The target is a UbiC transcription regulator-associated domain-containing protein from Devosiaceae, or possibly one domain of it. The binder is a 121-residue nanobody, numbered sequentially rather than by an antibody scheme.

Target sequence: MAADSEGWGMGLQFEVVDLRTDLICASEMVEGAASPEEAARRVLGIDVFRSGKRQDLVARVYWQRRGEPKNMVRLYSRPYFQ

Starting nanobody: QVQLVESGGGMVQPGGSLRLSCAASGFTSDNGVLSWVRRAPGKGPEWVSYISFFFGSKDYADSVKGRFTISRDNAKNTLYLQMNSLKPEDTALYYCARSRRTRGPGSEAIWGQGTQVTVSS

Structure prediction before any mutation:
């Protein structure tokens, strides 16, 4: 079954932008994740956190429910603990 | 085979504007991002901006925020960079690039040949 054919499927589509190179980023679509963190873990293969230092920024994740504003979060490879 | 060709570069005075274009040929409408990258004389490459394929999400380097605008026209398969309030430090060779995440480590990227922007009096 095509999960994203009309956006009416069982879950959200997440656009995960992988920032782990400073020069050119890349993206991947993820369907059916429960959260942007889960989507990013599937793409990046590492745990991610909602806060962190700029040097640990590894992804931006975008999603949009039908009829709502577009969302974005920044995700980090290490939590912000000094 | 995807090819990217930049155009729209030239000489302008400080405060001026230019619009760069990046024409894509071949298959380009799927996952990934389109980016602008610049290389100033004597410096390494610097990322400028991206626009993502699926949601059209955009981001900019701090040095150009508020002055540059990335956009695309899917019907023409063309990426644009509108550059306003140009400064001498914007002088560079500007490249467009298309990238997508591969299933292995890393990503695939295709580059244009670049278009020169020179900002000087």
């Amino acid at each position: 079954m095509a999960a994203d054919s009309e956006g009416w499927g069982m879950g959200l589509q997440f656009e995960v932008v992988d920032l782990r190179t400073d020069l050119i980023c890349a993206s991947e679509m993820v369907e059916g994740a429960a959260s942007p963190e889960e989507a990013a873990r599937r793409v990046l293969g590492i745990d991610v956190f909602r806060s962190g230092k700029r040097q640990d920024l590894v992804a931006r994740v975008y999603w949009q429910r039908r009829g709502e504003p577009k969302n974005m979060v920044r995700l980090y490879s290490r939590p912000y603990f000094q | 085979q995807v090819q990217l060709v930049e155009s729209g570069g030239g000489m302008v005075q400080p405060g001026g504007s230019l619009r760069l274009s990046c024409a894509a040929s071949g298959f380009t409408s799927d996952n990934g991002v389109l980016s602008w990258v610049r290389r100033a004389p004597g410096k390494g490459p610097e990322w400028v901006s991206y626009i993502s394929f699926f949601f059209g999400s955009k981001d900019y380097a701090d040095s150009v925020k508020g002055r540059f605008t990335i956009s695309r026209d899917n019907a023409k398969n063309t990426l644009y960079l509108q550059m306003n309030s140009l400064k001498p430090e914007d002088t560079a060779l500007y490249y467009c690039a298309r990238s997508r995440r591969t299933r292995g480590p890393g990503s695939e990227a295709i580059w244009g040949q670049g278009t020169q922007v020179t900002v000087s009096s």

The site spans several target strands and a loop bearing Leu23, Ile24 and Cys25, with acidic and basic residues around them. Every structure and outcome here is a computed prediction, not a lab result. Each variant is made from the parent, the best design so far.

## Variant 1

V33T/R101I is predicted to bind much like the parent and is not kept. Binder Thr33 trades packing for a hydrogen bond to the backbone of target Cys25. Ile101 loses the arginine's salt bridge to target Asp18 and nearly all its other contacts. The changes may offset each other.

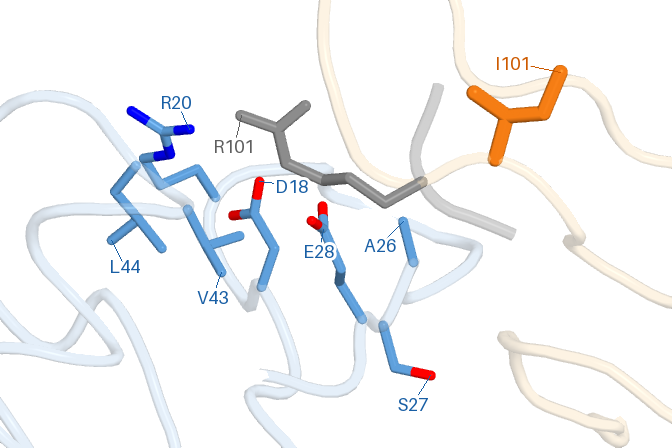
R101I, old side chain gray and new orange, with target residues including Asp18 and Glu28 in blue. These views use one predicted model apiece and draw its polar contacts as dashes; the text follows the consensus of the predictions, so the two can differ.

## Variant 2

For F55Y/D59T, the prediction is weakened binding. In the parent, Phe55 lies against target Glu15, Tyr62 and Lys70, and Asp59 pairs with target Arg60. Threonine cannot keep that charge pair, but the variant has no reliable placement to confirm the cause.

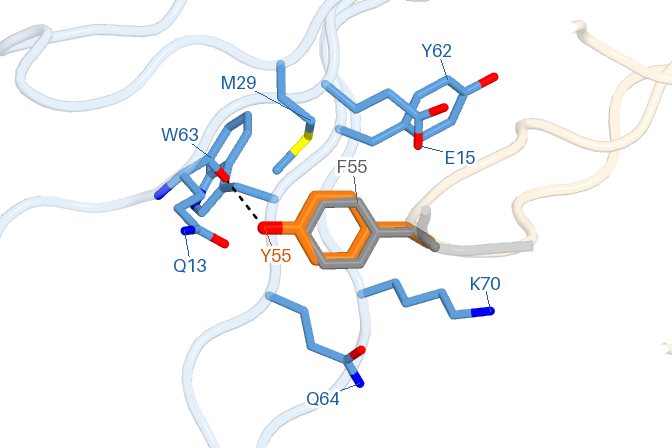
F55Y near target Glu15, Tyr62 and Lys70.

## Variant 3

According to the model, F55Y/S57Q likely diminishes binding greatly. The parent's Ser57 touches target Tyr62 and hydrogen-bonds to target Lys70. Larger side chains may crowd this corner, though the variant's position is too uncertain to tell.

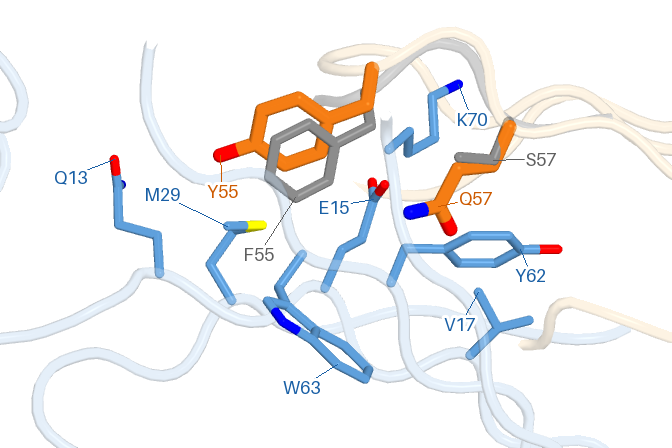
F55Y/S57Q laid onto the parent's pose, near target Glu15, Tyr62 and Lys70.

## Variant 4

Y50Q/F54Y seems to hurt predicted binding. The parent's Tyr50 covers target Val17 and Cys25 and hydrogen-bonds to target Tyr62, while its Phe54 meets target Gln13, Glu15 and Met29. Losing the ring at 50 is a plausible cost, but the new contacts are unresolved.

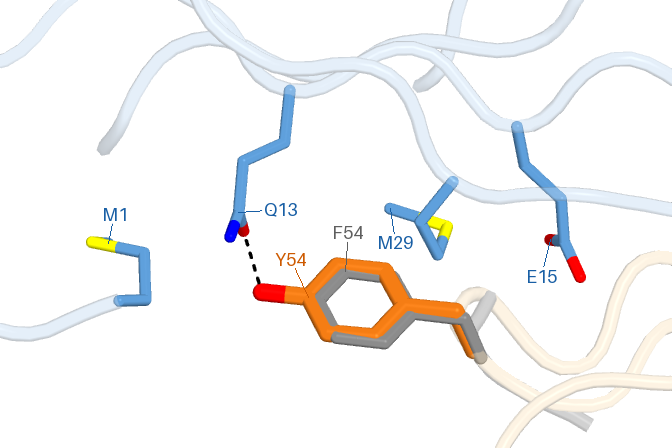
F54Y near target Gln13, Glu15 and Met29.

## Variant 5

Under V33D/P105R, interaction with the target is predicted to be favoured, and this becomes the parent. In CDR1, Asp33 keeps valine's contact with target Cys25 and Ala26 and adds hydrogen bonds to the backbone and side chain of target Ser27. Binder position 105 makes no lasting contact before or after, so Asp33 is the likelier contributor, though it is not tested alone.

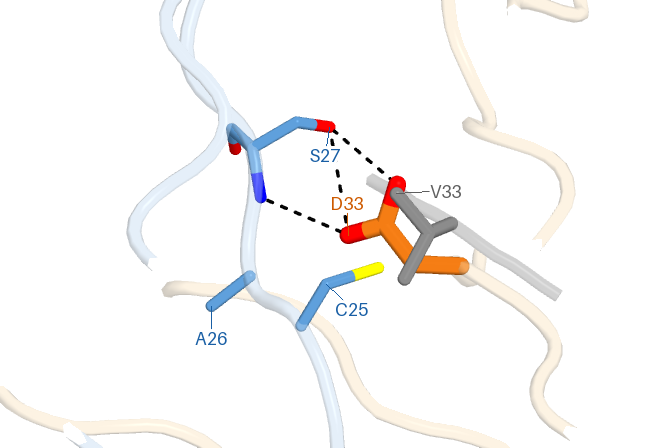
V33D beside target Cys25, Ala26 and Ser27.

## Variant 6

K58W/R101H is expected to show weaker binding than the parent. In CDR3, His101 makes hydrogen bonds where arginine has salt bridges to target Asp18 and Glu28, and a mostly neutral ring may suit these acids less. Binder position 58 only grazes the target either way.

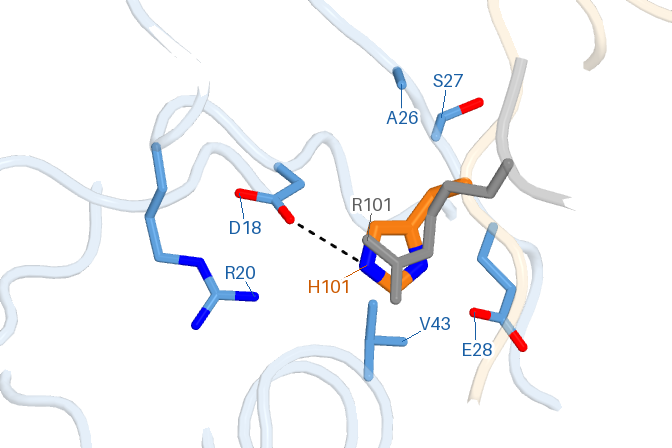
R101H near target Asp18, Glu28 and Val43.

## Variant 7

S57A/R101P is predicted to bind far more loosely than the parent. Alanine lacks the hydroxyl that reaches target Glu15 and Lys70, while proline removes arginine's charge and may distort CDR3. No dependable pose shows which matters more.

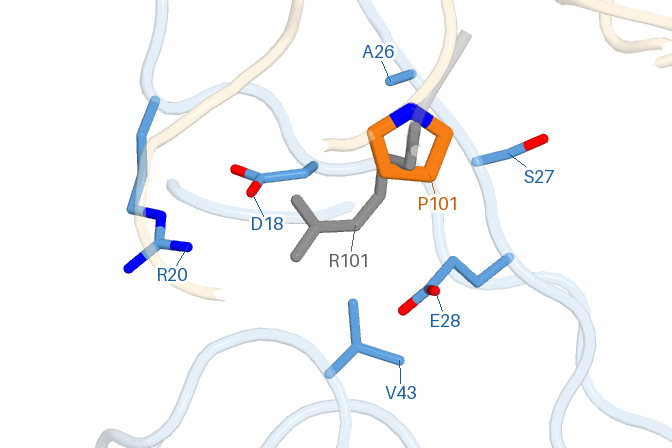
R101P near target Asp18, Ser27 and Glu28.

## Variant 8

For S52Y/R101E, the prediction is greatly weakened binding. Tyrosine replaces a small CDR2 serine bonded to target Glu15, and glutamate reverses the charge facing target Asp18 and Glu28. Crowding and repulsion are both plausible, but the variant cannot be placed with confidence.

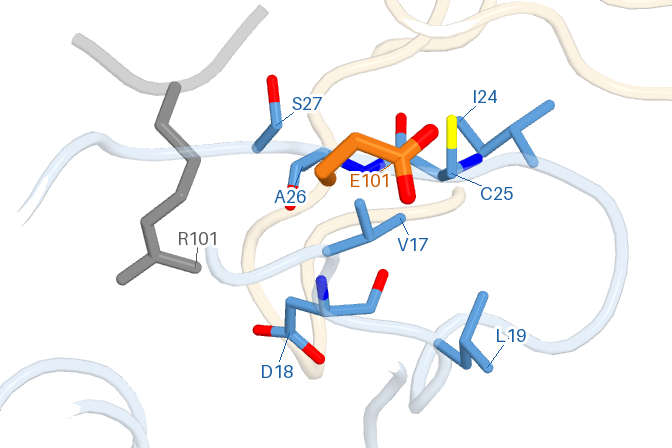
R101E laid onto the parent's pose, near target Asp18, Cys25 and Ala26.

## Variant 9

According to the model, F53S/S107I likely enhances binding, and it becomes the parent. Both original residues only skim the target. Now binder Ser53 hydrogen-bonds to target Ser27, and Ile107 in CDR3 rests on target Ile24 and Ala26, a good nonpolar match. Either change could supply the gain.

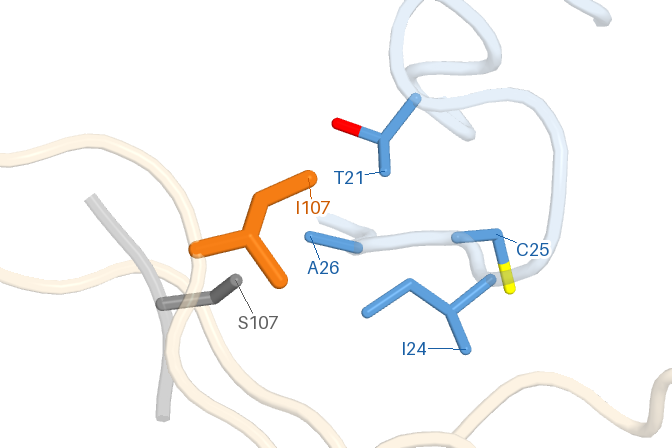
S107I beside target Thr21, Ile24 and Ala26.

## Variant 10

G56A/S99I seems to hurt predicted binding badly. Binder Ile99 spreads over target Ile24, Cys25 and Ala26 but loses serine's hydrogen bond to the Cys25 backbone, possibly burying an unpaired polar group. Binder Ala56 hardly reaches the target, though replacing glycine could strain the CDR2 turn.

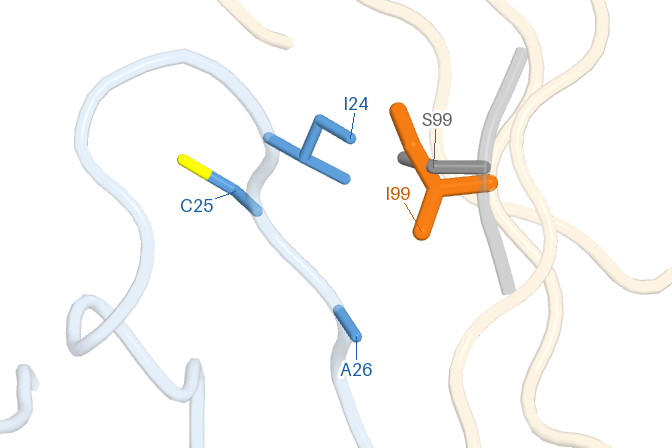
S99I beside target Ile24, Cys25 and Ala26.

## Variant 11

Under D33F/I107E, interaction is predicted to be disfavoured. Binder Phe33 reaches target Val17 but forfeits the hydrogen bonds to target Ser27. Binder Glu107 gives up target Ile24 and brings a negative charge near target Asp18. Both changes may contribute.

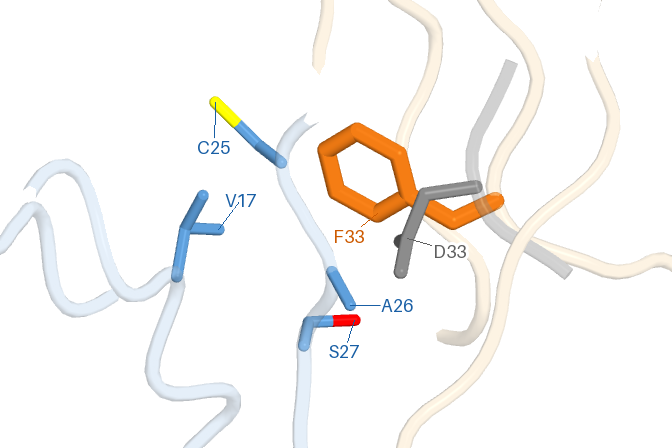
D33F beside target Val17, Cys25 and Ser27.

## Variant 12

D33G/S53N is expected to bind far more weakly than the parent. Binder Gly33 holds no stable contact, and Asn53 exchanges the bond to target Ser27 for a backbone hydrogen bond with target Glu15. Losing packing as well as hydrogen bonds at 33 may explain the size of the drop.

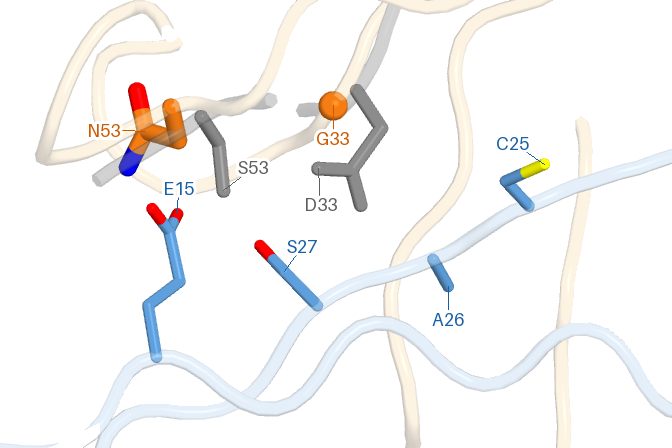
D33G/S53N near target Glu15, Cys25 and Ser27.

## Variant 13

D30S/D33L is predicted to bind more loosely than the parent. Binder position 30 stays off the interface. Leu33, like phenylalanine, covers target Val17 and Cys25 through Ser27 without hydrogen bonding, again suggesting that extra nonpolar contact does not replace aspartate's polar bonds.

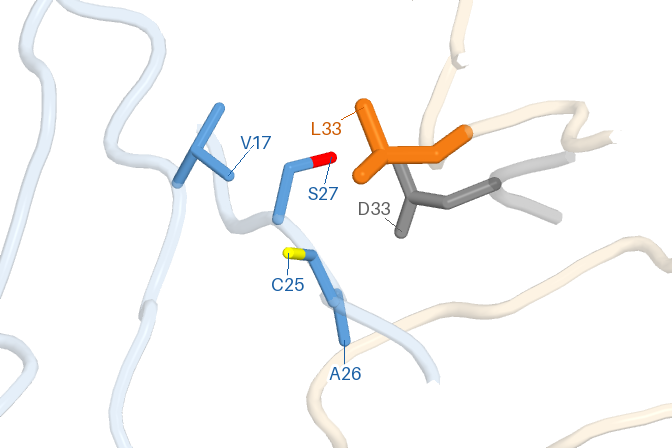
D33L beside target Val17, Ala26 and Ser27.

## Variant 14

For S52T/S53E, the prediction is improved binding, and both changes carry forward. Binder Thr52 keeps the hydrogen bond to target Glu15 and now also presses against it and target Ser27. Binder Glu53 loses the Ser27 bond and makes little contact, so threonine's added methyl is the more apparent explanation, though it is not isolated.

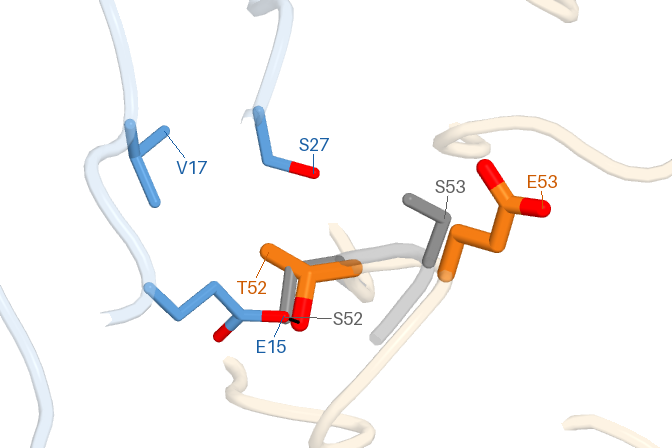
S52T/S53E near target Glu15, Val17 and Ser27.

## Variant 15

According to the model, F55V/A97I likely diminishes binding. Binder Val55 retains target Glu15 and Met29 but seems too short for target Gln13 and Tyr62. Binder Ile97 gains contact with target Ile24 while framework Trp111 loses it, so the added bulk may bring little.

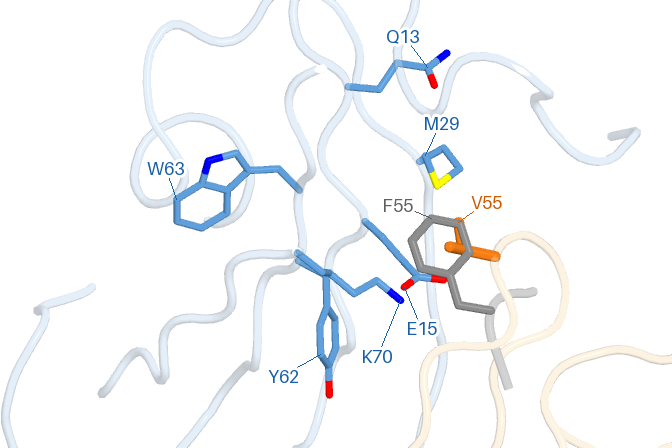
F55V near target Gln13, Glu15, Met29 and Tyr62.

## Variant 16

E53A/R101N seems to hurt predicted binding. Binder position 53 remains marginal. Asn101 still touches target Glu28 but loses the salt bridges to it and target Asp18, along with the bond to the target's Val43 backbone. Those losses are the likelier cause.

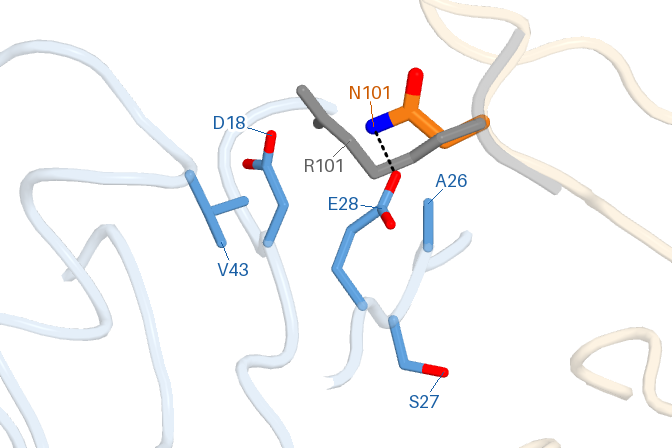
R101N near target Asp18, Glu28 and Val43.

## Variant 17

Under Y50V/F54L, interaction is predicted to be strongly disfavoured. Binder Val50 keeps only target Cys25, losing target Val17 and the hydrogen bonds to target Arg60 and Tyr62. Binder Leu54 preserves the backbone bond to target Glu15 and contact with target Met29, so the missing tyrosine probably matters more.

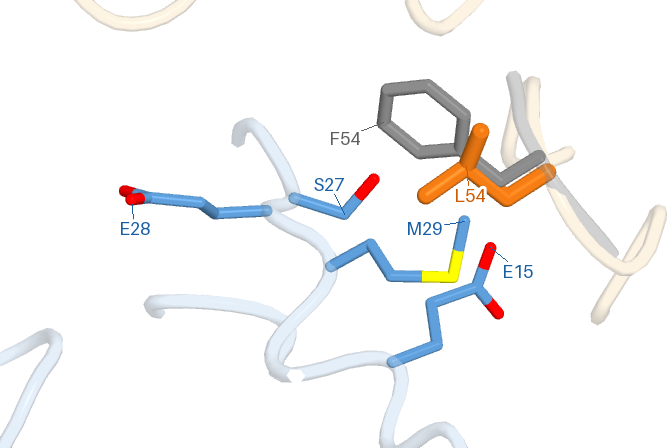
F54L near target Glu15, Ser27 and Met29.

## The resulting design

Variant 14 is the best overall, with far better predicted binding than the start and a confidently modelled interface. It carries V33D/S52T/F53E/P105R/S107I.

Final sequence: QVQLVESGGGMVQPGGSLRLSCAASGFTSDNGDLSWVRRAPGKGPEWVSYITEFFGSKDYADSVKGRFTISRDNAKNTLYLQMNSLKPEDTALYYCARSRRTRGRGIEAIWGQGTQVTVSS

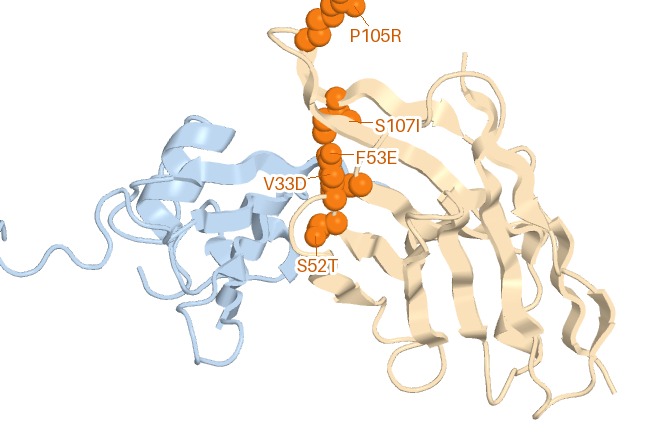
The final complex, target pale blue and binder pale orange, with side chains that differ from the start as orange spheres.

## What the target wants

The predictions favour nonpolar cover for the target's loop: binder Val37, Pro45 and Trp47 on target Leu23, and binder Ile107 and Trp111 on target Ile24. Alongside, they favour compact hydrogen-bonding residues in the binder: Asp33 for target Ser27, Ser99 for the target's Cys25 backbone, and Thr52 and Ser57 for target Glu15.

CDR2 does best with its aromatic Tyr50, Phe54 and Phe55, plus Asp59 opposite target Arg60. Binder Arg101 suits target Asp18 and Glu28, although isoleucine there is tolerated alongside Thr33 in the starting background.

The predictions argue against glycine or large hydrophobes at binder position 33, smaller side chains at 50 or 55, tyrosine at 52, 54 or 55, bulk at 99, and acids at 101 or 107. Because every variant pairs changes, each single-position preference remains an inference.